Scientist: The target is a MinD/ParA family protein from Alphaproteobacteria, possibly just one domain of it, and the site is a mostly helical surface.

The target sequence: MSSSIAIASGKGGVGKTTIAVNLSLTLRQMGSRVSLMDADFGLANAHILLGINPKKTIRDLLKNGLPLEDIIETGPLGLRFISGGNGLIDILNIEKNSKYQLIRALNPIQKNTDSLIVDIPAGASENSMTFASAVDKLIIVLVSEPTSFMDAYTFIKTAKLDHNIHNFSIVVNMTDNEKEAEKTFTKFRNIVNKFLDANLTFLGGVPRSKKVQNAIIKKLPIVLDKNAELERLAFQRISKKIIKAGENKNNGIRFFSKTNE

The starting minibinder, 85 residues long: SGVRERLIAKALAAFREYIKRYAAYRGVELTEGEVNRLTARAEREIRENWEDIDTEGDPLQELYQLVAVYAVEWVDEFIAKLRAQ

Here is the predicted structure of the unmutated complex.
């Protein structure tokens, strides 16, 4: 059975796209058939991190009726990649039905996809919430910086109260070690739960790493680097936990839903 | 103690910036009086619950988490009162 996972953040600059790319490739390494959709046009760097150059995009599908098969690119390890394309956010902001058309347009990949990863725009915008509401599992990426905590809480509160999303899986990026990442998570969850009845689950930390920065420059994702054992193990832990994470069962338009008709 | 007072001062300085940032995100401008009242509330909450702060861990990070959540909650509460009128 296919599942959908959104990668979200309260603010830009927390490494959300790096997490999305490397989680996708780690799930591929574990034998999952993975499709990755880059829906974060504002900082859409997933294709750069993967070392590919998409020629056709979701924007082309929505505007010009291009077949879905023509916009799927193949990345490392056979990862299937779907680019949103330049100007996608403008289309989504102007044409209300375009968000639903995008979600429906991905239905055919279900037969060849065990995990759909959607890299959604940073922040608590209407577009971000539409995608967050359409997935089975929602990952929030944060860093141990004050504005990251505030913007993550803003996202969680908006998702919980305005969109009836109850389960949030947390990744703490750019951490010194797993113990400190878990302490950061535990304290954050406890503070959040004083005000908001939200279910937060810790997926793991991703270490602060110059190797990750170098991987971006080399356009070779860090989980493919045999010398990056610490980083690979971090993504393996996160990938194992997200498979078991609690799902959201929102009514409305969802990826891979028959009711999207 | 001097350490405690320095930690609280840093947390409240961050809180003042957070409520202005979050209010702007919500399309609301806080007066200086409103900023001062919210900051005083945050100070009371921190001092009244100081025993809950893990001073042997990373107390500044914990305080930053706390005032980040306070900023969202108190500004949303303020906005809700405005819209109820």
């Amino acid at each position: 059975m296919s599942s959908s996972i959104a990668i979200a953040s309260g603010k830009g600059g927390v490494g959300k796209t790096t997490i999305a790319v490397n989680l996708s490739l780690t799930l591929r390494q574990m034998g999952s058939r993975v499709s990755l959709m880059d829906a974060d046009f504002g900082l859409a760097n997933a294709h750069i991190l993967l070392g590919i150059n998409p020629k056709k995009t979701i924007r082309d599908l929505l505007k010009n009726g291009l077949p879905l098969e023509d916009i799927i690119e193949t990345g490392p390890l056979g990862l299937r990649f779907i680019s949103g394309g330049n100007g996608l956010i403008d289309i989504l902001n102007i044409e209300k039905n375009s968000k639903y058309q995008l979600i429906r347009a991905l239905n055919p990949i279900q037969k060849n996809t065990d995990s759909l990863i959607v890299d959604i725009p940073a922040g608590a915008s209407e577009n971000s919430m539409t995608f967050a509401s359409a997935v089975d599992k929602l990952i929030i990426v944060l860093v141990s910086e004050p504005t990251s905590f505030m913007d993550a809480y803003t996202f969680i509160k908006t998702a919980k109260l305005d969109h009836n999303i109850h389960n949030f899986s947390i990744v703490v990026n750019m951490t010194d070690n797993e113990k400190e990442a878990e302490k950061t998570f535990t304290k954050f969850r406890n503070i959040v739960n004083k005000f908001l009845d939200a279910n937060l689950t810790f997926l793991g930390g991703v270490p602060r790493s110059k190797k990750v920065q170098n991987a971006i420059i080399k356009k070779l994702p860090i989980v493919l680097d045999k010398n990056a054992e610490l980083e690979r193990l971090a993504f393996q832990r996160i990938s194992k936990k997200i498979i078991k994470a609690g799902e959201n069962k929102n009514n409305g338009i969802r990826f891979f839903s028959k009711t999207n008709e | 103690s001097g350490v405690r007072e320095r930690l609280i001062a840093k947390a409240l300085a961050a809180f003042r910036e957070y409520i202005k940032r979050y209010a702007a995100y919500r399309g609301v401008e806080l007066t200086e009086g409103e900023v001062n009242r919210l900051t005083a509330r945050a100070e009371r909450e921190i001092r009244e619950n100081w025993e809950d702060i893990d001073t042997e861990g990373d107390p500044l990070q914990e305080l930053y988490q706390l005032v980040a959540v306070y900023a969202v909650e108190w500004v949303d509460e303020f906005i809700a009162k405005l819209r109820a009128q």

How do they meet?

Colleague: The binder's third helix lies along target residues including Phe149, Tyr153, Lys187, Ile191 and Phe195, while its first helix meets Pro146, Met150 and Thr154. Every residue we discuss numbered above 85 is the target's. The structures are computed, and so is each verdict on whether binding rises, falls or holds; nothing is measured. Each candidate makes one replacement in the parent, the best design so far.

Scientist: What happens with serine in place of Gln65, in the binder's third helix?

Colleague: Predicted affinity is much lower. Glutamine rests against the target's Phe149, Lys187 and Phe188 and hydrogen-bonds to the backbone of Thr184 and Phe188. Serine keeps only Phe149, probably because it is too short to fill the space.

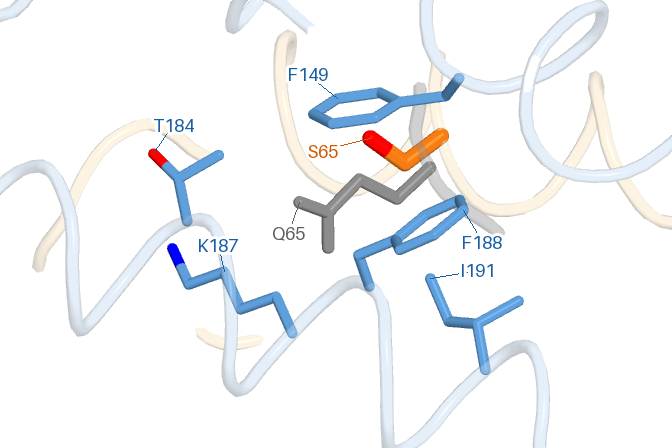
Serine in place of Gln65 near Phe149, Lys187 and Phe188, with the old side chain gray, the new orange and target residues blue. Dashes in these pictures mark polar contacts in a single prediction; only those that persist from model to model count as bonds in the text.

Scientist: And arginine in place of Glu62, on the same helix?

Colleague: That is predicted to be deleterious. Glutamate forms a salt bridge with the target's Lys187, whereas arginine only hydrogen-bonds to that residue's backbone. Putting one positive charge beside another is the likely cost.

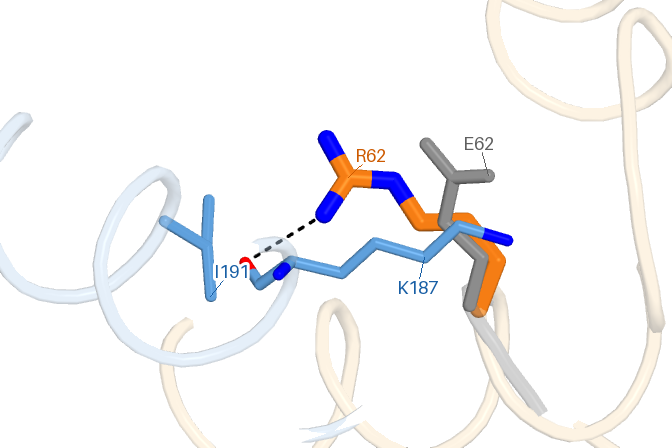
Arginine in place of Glu62, with target Lys187 and Ile191.

Scientist: Farther along, what about leucine in place of Val72?

Colleague: Predicted affinity is far lower. Valine sits against the target's Tyr153, but with leucine the binder's placement is too uncertain to read contacts from. The longer side chain may not fit.

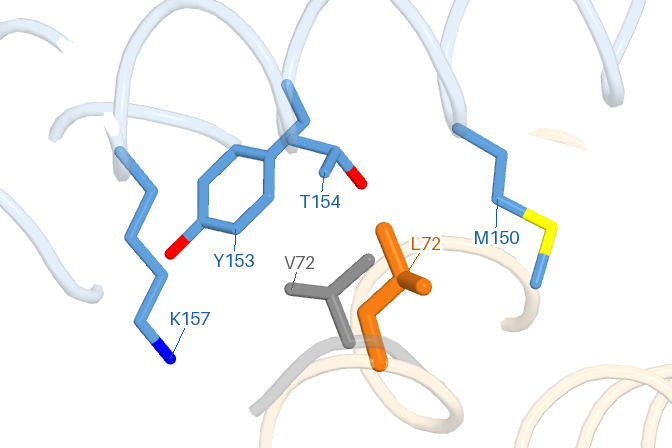
Leucine in place of Val72, with target Met150, Tyr153, Thr154 and Lys157.

Scientist: Next door, glycine in place of Glu73?

Colleague: It is predicted to be strongly deleterious. Glutamate hydrogen-bonds to the target's Tyr153, lies against that ring and Phe195, and pairs with Lys157. Glycine only grazes the rings, and its flexibility may also loosen the helix.

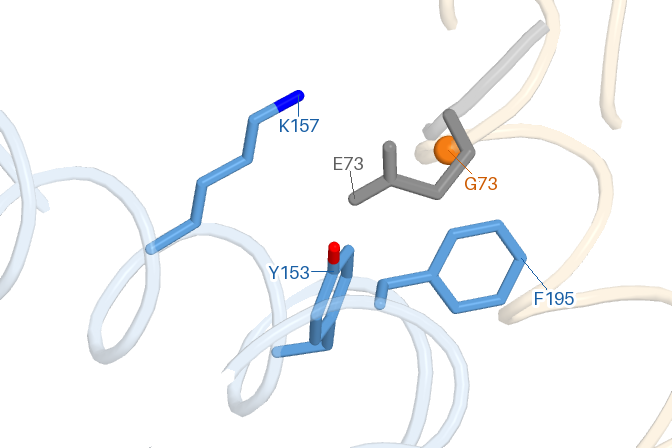
Glycine in place of Glu73, with target Tyr153, Lys157 and Phe195.

Scientist: How about glycine in place of Asp76, a helical turn later?

Colleague: The replacement is predicted to be neutral. Aspartate's salt bridge to the target's Lys157 disappears, and glycine makes no lasting contact. That bridge seems dispensable, perhaps because Glu73 pairs with the same lysine. The starting design remains the parent.

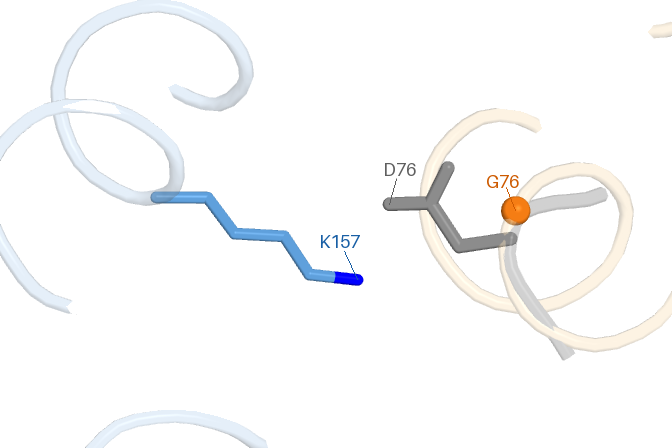
Glycine in place of Asp76, with target Lys157.

Scientist: What does isoleucine in place of Gln65 do?

Colleague: Predicted affinity is higher, and this candidate becomes the parent. Isoleucine gives up glutamine's backbone hydrogen bonds but keeps the target's Phe149, Lys187 and Phe188 and adds Ile191. Binder Tyr22 also picks up Met150. Taken with serine, this suggests that filling the space with nonpolar bulk matters more than hydrogen bonding.

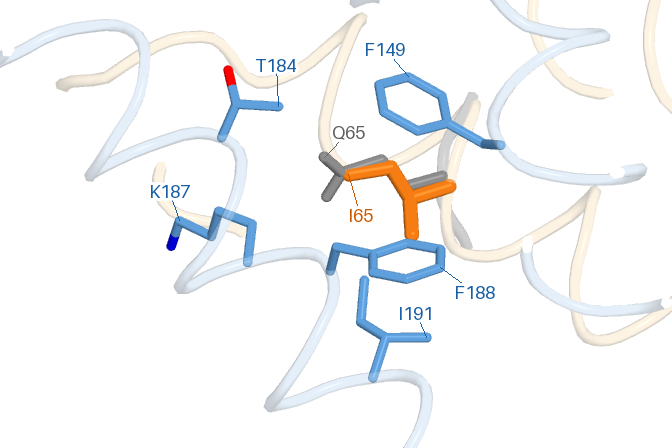
Isoleucine in place of Gln65, with target Phe149, Thr184, Lys187, Phe188 and Ile191.

Scientist: And tryptophan in place of Asp76?

Colleague: Here predicted affinity is lower. The ring exchanges the salt bridge for close contact with the target's Lys157 and Leu161, while binder Tyr22 loses Met150. Since glycine is tolerated, the missing bridge is an unlikely cause; the bulk may nudge the binder out of position.

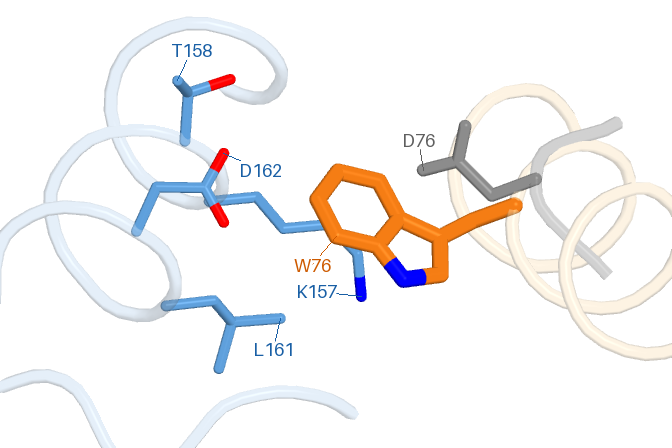
Tryptophan in place of Asp76, with target Lys157, Thr158, Leu161 and Asp162.

Scientist: With Ile65 present, how does leucine in place of Val72 fare?

Colleague: It is predicted to be strongly deleterious again. Leucine reaches the target's Met150 and Thr154 as well as Tyr153, but binder Ala68 loses Phe149. Extra contacts need not mean a better fit, and leucine may be wedging the surfaces apart.

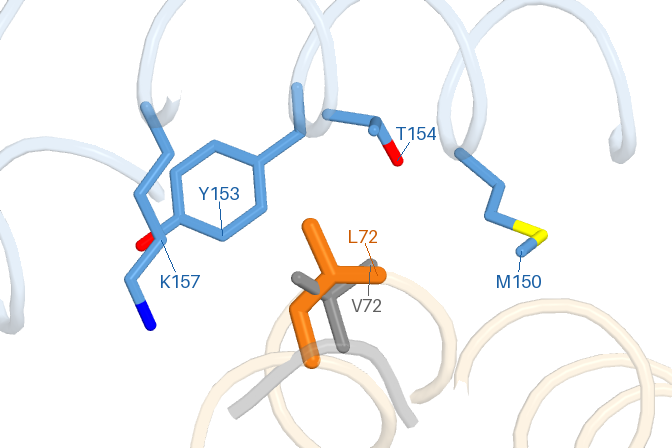
Leucine in place of Val72, with target Met150, Tyr153, Thr154 and Lys157.

Scientist: What about glutamate in place of Gln61, early in the third helix?

Colleague: Predicted affinity is about the same, so the parent stays. Glutamate keeps the contacts with the target's Phe149 and Thr184, adding a hydrogen bond to Ser144 and a salt bridge to Lys187. Binder Glu62 loses its own bridge to that lysine, so the changes may cancel.

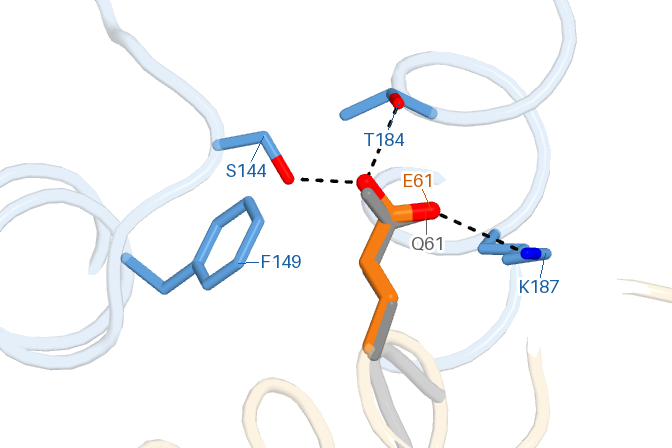
Glutamate in place of Gln61, with target Ser144, Phe149, Thr184 and Lys187.

Scientist: And glutamine in place of Glu62?

Colleague: That is predicted to be neutral. The salt bridge goes and glutamine only brushes the target's Lys187 and Ile191, while binder Gln61 gains a hydrogen bond to the lysine. This supports the idea that arginine's penalty comes from its positive charge or size rather than the lost bridge.

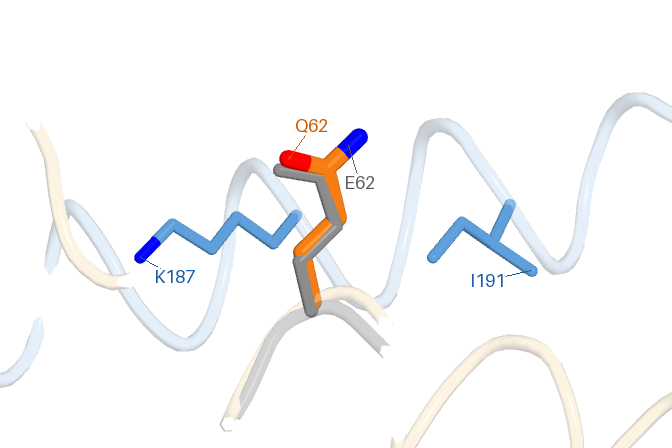
Glutamine in place of Glu62, with target Lys187 and Ile191.

Scientist: Over on the first helix, aspartate in place of Tyr25?

Colleague: Predicted affinity is essentially unchanged. Tyrosine leans on the target's Thr154, whereas aspartate finds no consistent partner, and binder Arg21 loses Met150. The ring apparently contributes little, and the parent keeps it.

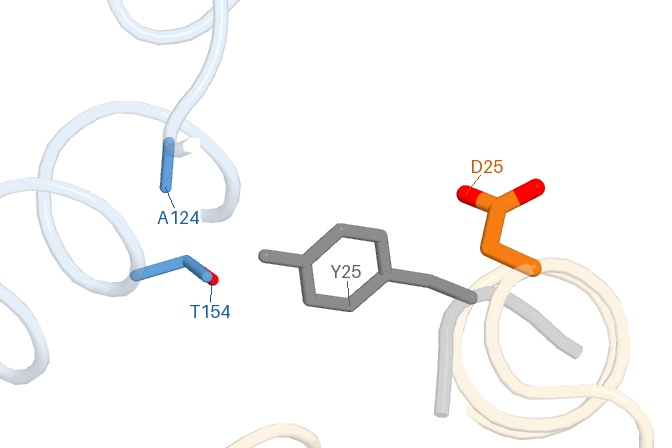
Aspartate in place of Tyr25, with target Ala124 and Thr154.

Scientist: On that same helix, leucine in place of Tyr18?

Colleague: This is predicted to be beneficial, giving a new parent that carries both Leu18 and Ile65. Leucine keeps tyrosine's contacts with the target's Pro146 and Met150 and adds Thr147. Elsewhere on the binder, Ala14 now meets Pro146, Tyr64 meets Phe149 and Val72 meets Met150. The smaller side chain plausibly lets both helices settle closer.

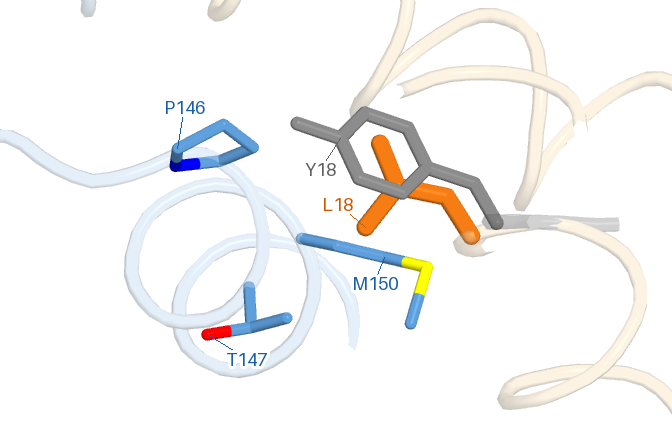
Leucine in place of Tyr18, with target Pro146, Thr147 and Met150.

Scientist: What does glutamine in place of Glu62 do in this parent?

Colleague: Once more it is predicted to be neutral. Glutamine makes only glancing contact with the target's Lys187 and Ile191, and both Glu62's and binder Asp54's bridges to the lysine vanish. The backbone of binder Asp58 gains a hydrogen bond to it, which may compensate.

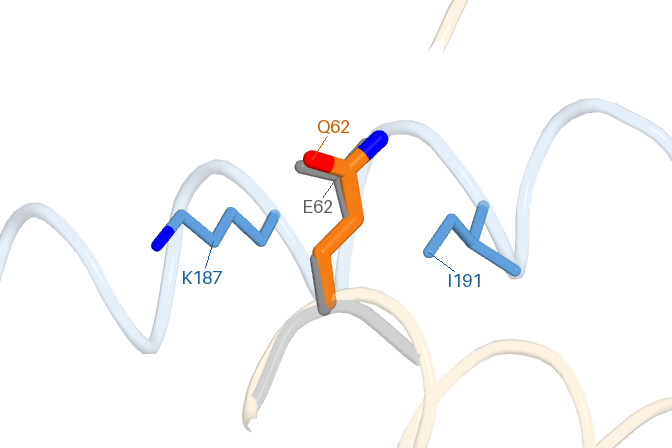
Glutamine in place of Glu62, with target Lys187 and Ile191.

Scientist: And serine in place of Asp54, in the loop before the third helix?

Colleague: Predicted affinity holds about level. Serine has no stable contact, both Asp54's and Glu62's bridges to the target's Lys187 are lost, and the Asp58 backbone bond appears again. The lysine seems to accept various polar partners.

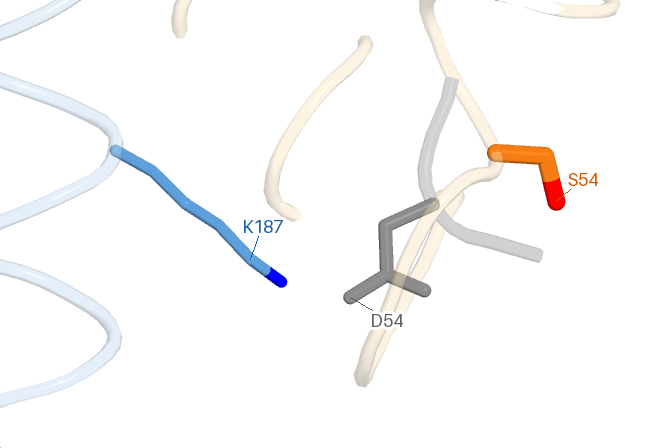
Serine in place of Asp54, with target Lys187.

Scientist: What about glutamine in place of Val69, midway along the third helix?

Colleague: Predicted affinity is lower. Valine nestles among the target's Tyr153, Ile191 and Phe195. Glutamine keeps the first two but loses Phe195, as does binder Tyr70. A polar amide probably suits this hydrophobic patch poorly.

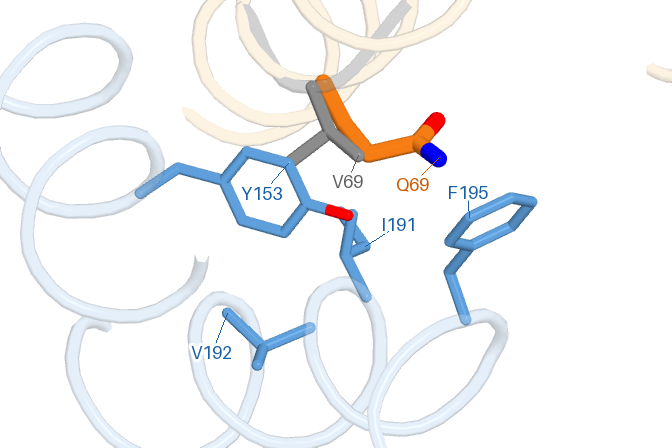
Glutamine in place of Val69, with target Tyr153, Ile191, Val192 and Phe195.

Scientist: And phenylalanine in place of Leu66?

Colleague: It is predicted to be neutral, leaving the parent as it is. Leucine rests against the target's Ile191, which the ring only skims, and binder Asp54 loses its bridge to Lys187. The added bulk appears to bring nothing.

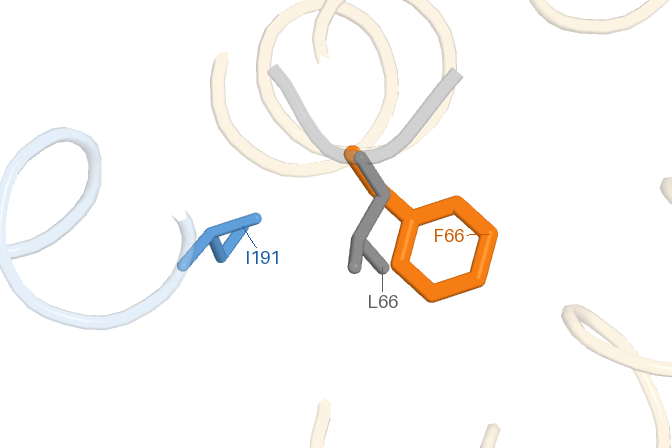
Phenylalanine in place of Leu66, with target Ile191.

Scientist: Which design comes out best overall?

Colleague: The one with isoleucine in place of Gln65 and leucine in place of Tyr18. Its predicted affinity is much higher than the starting design's, and its interface is modelled with confidence.

Its sequence: SGVRERLIAKALAAFRELIKRYAAYRGVELTEGEVNRLTARAEREIRENWEDIDTEGDPLQELYILVAVYAVEWVDEFIAKLRAQ

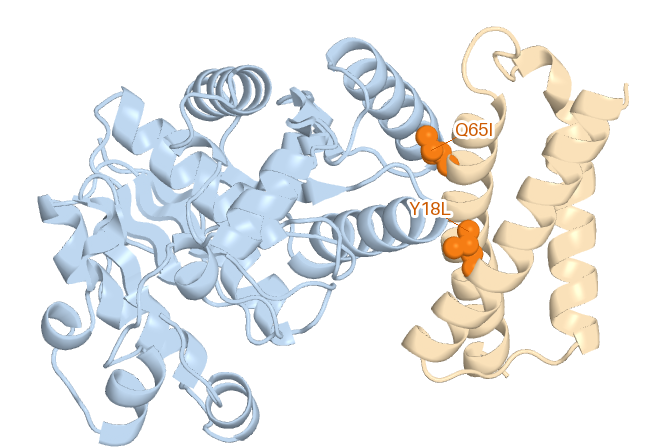
The final complex, target pale blue and binder pale orange, with the side chains that differ from the start as orange spheres.

Scientist: So what does this target want from a binder?

Colleague: The predictions favor closely fitted aliphatic side chains: isoleucine at binder position 65 against the target's Phe149, Phe188 and Ile191; leucine at 18 against Pro146, Thr147 and Met150; and valines at 69 and 72 around Tyr153. They also favor keeping Glu73, which combines ring contacts, a hydrogen bond and a salt bridge. The bridges from binder positions 54, 62 and 76 look individually optional, and positions 25, 61 and 66 tolerate the replacements tried.

The predictions argue against serine at 65, glutamine at 69, glycine at 73, extra bulk at 72 or 76, and arginine at 62 beside the target's Lys187.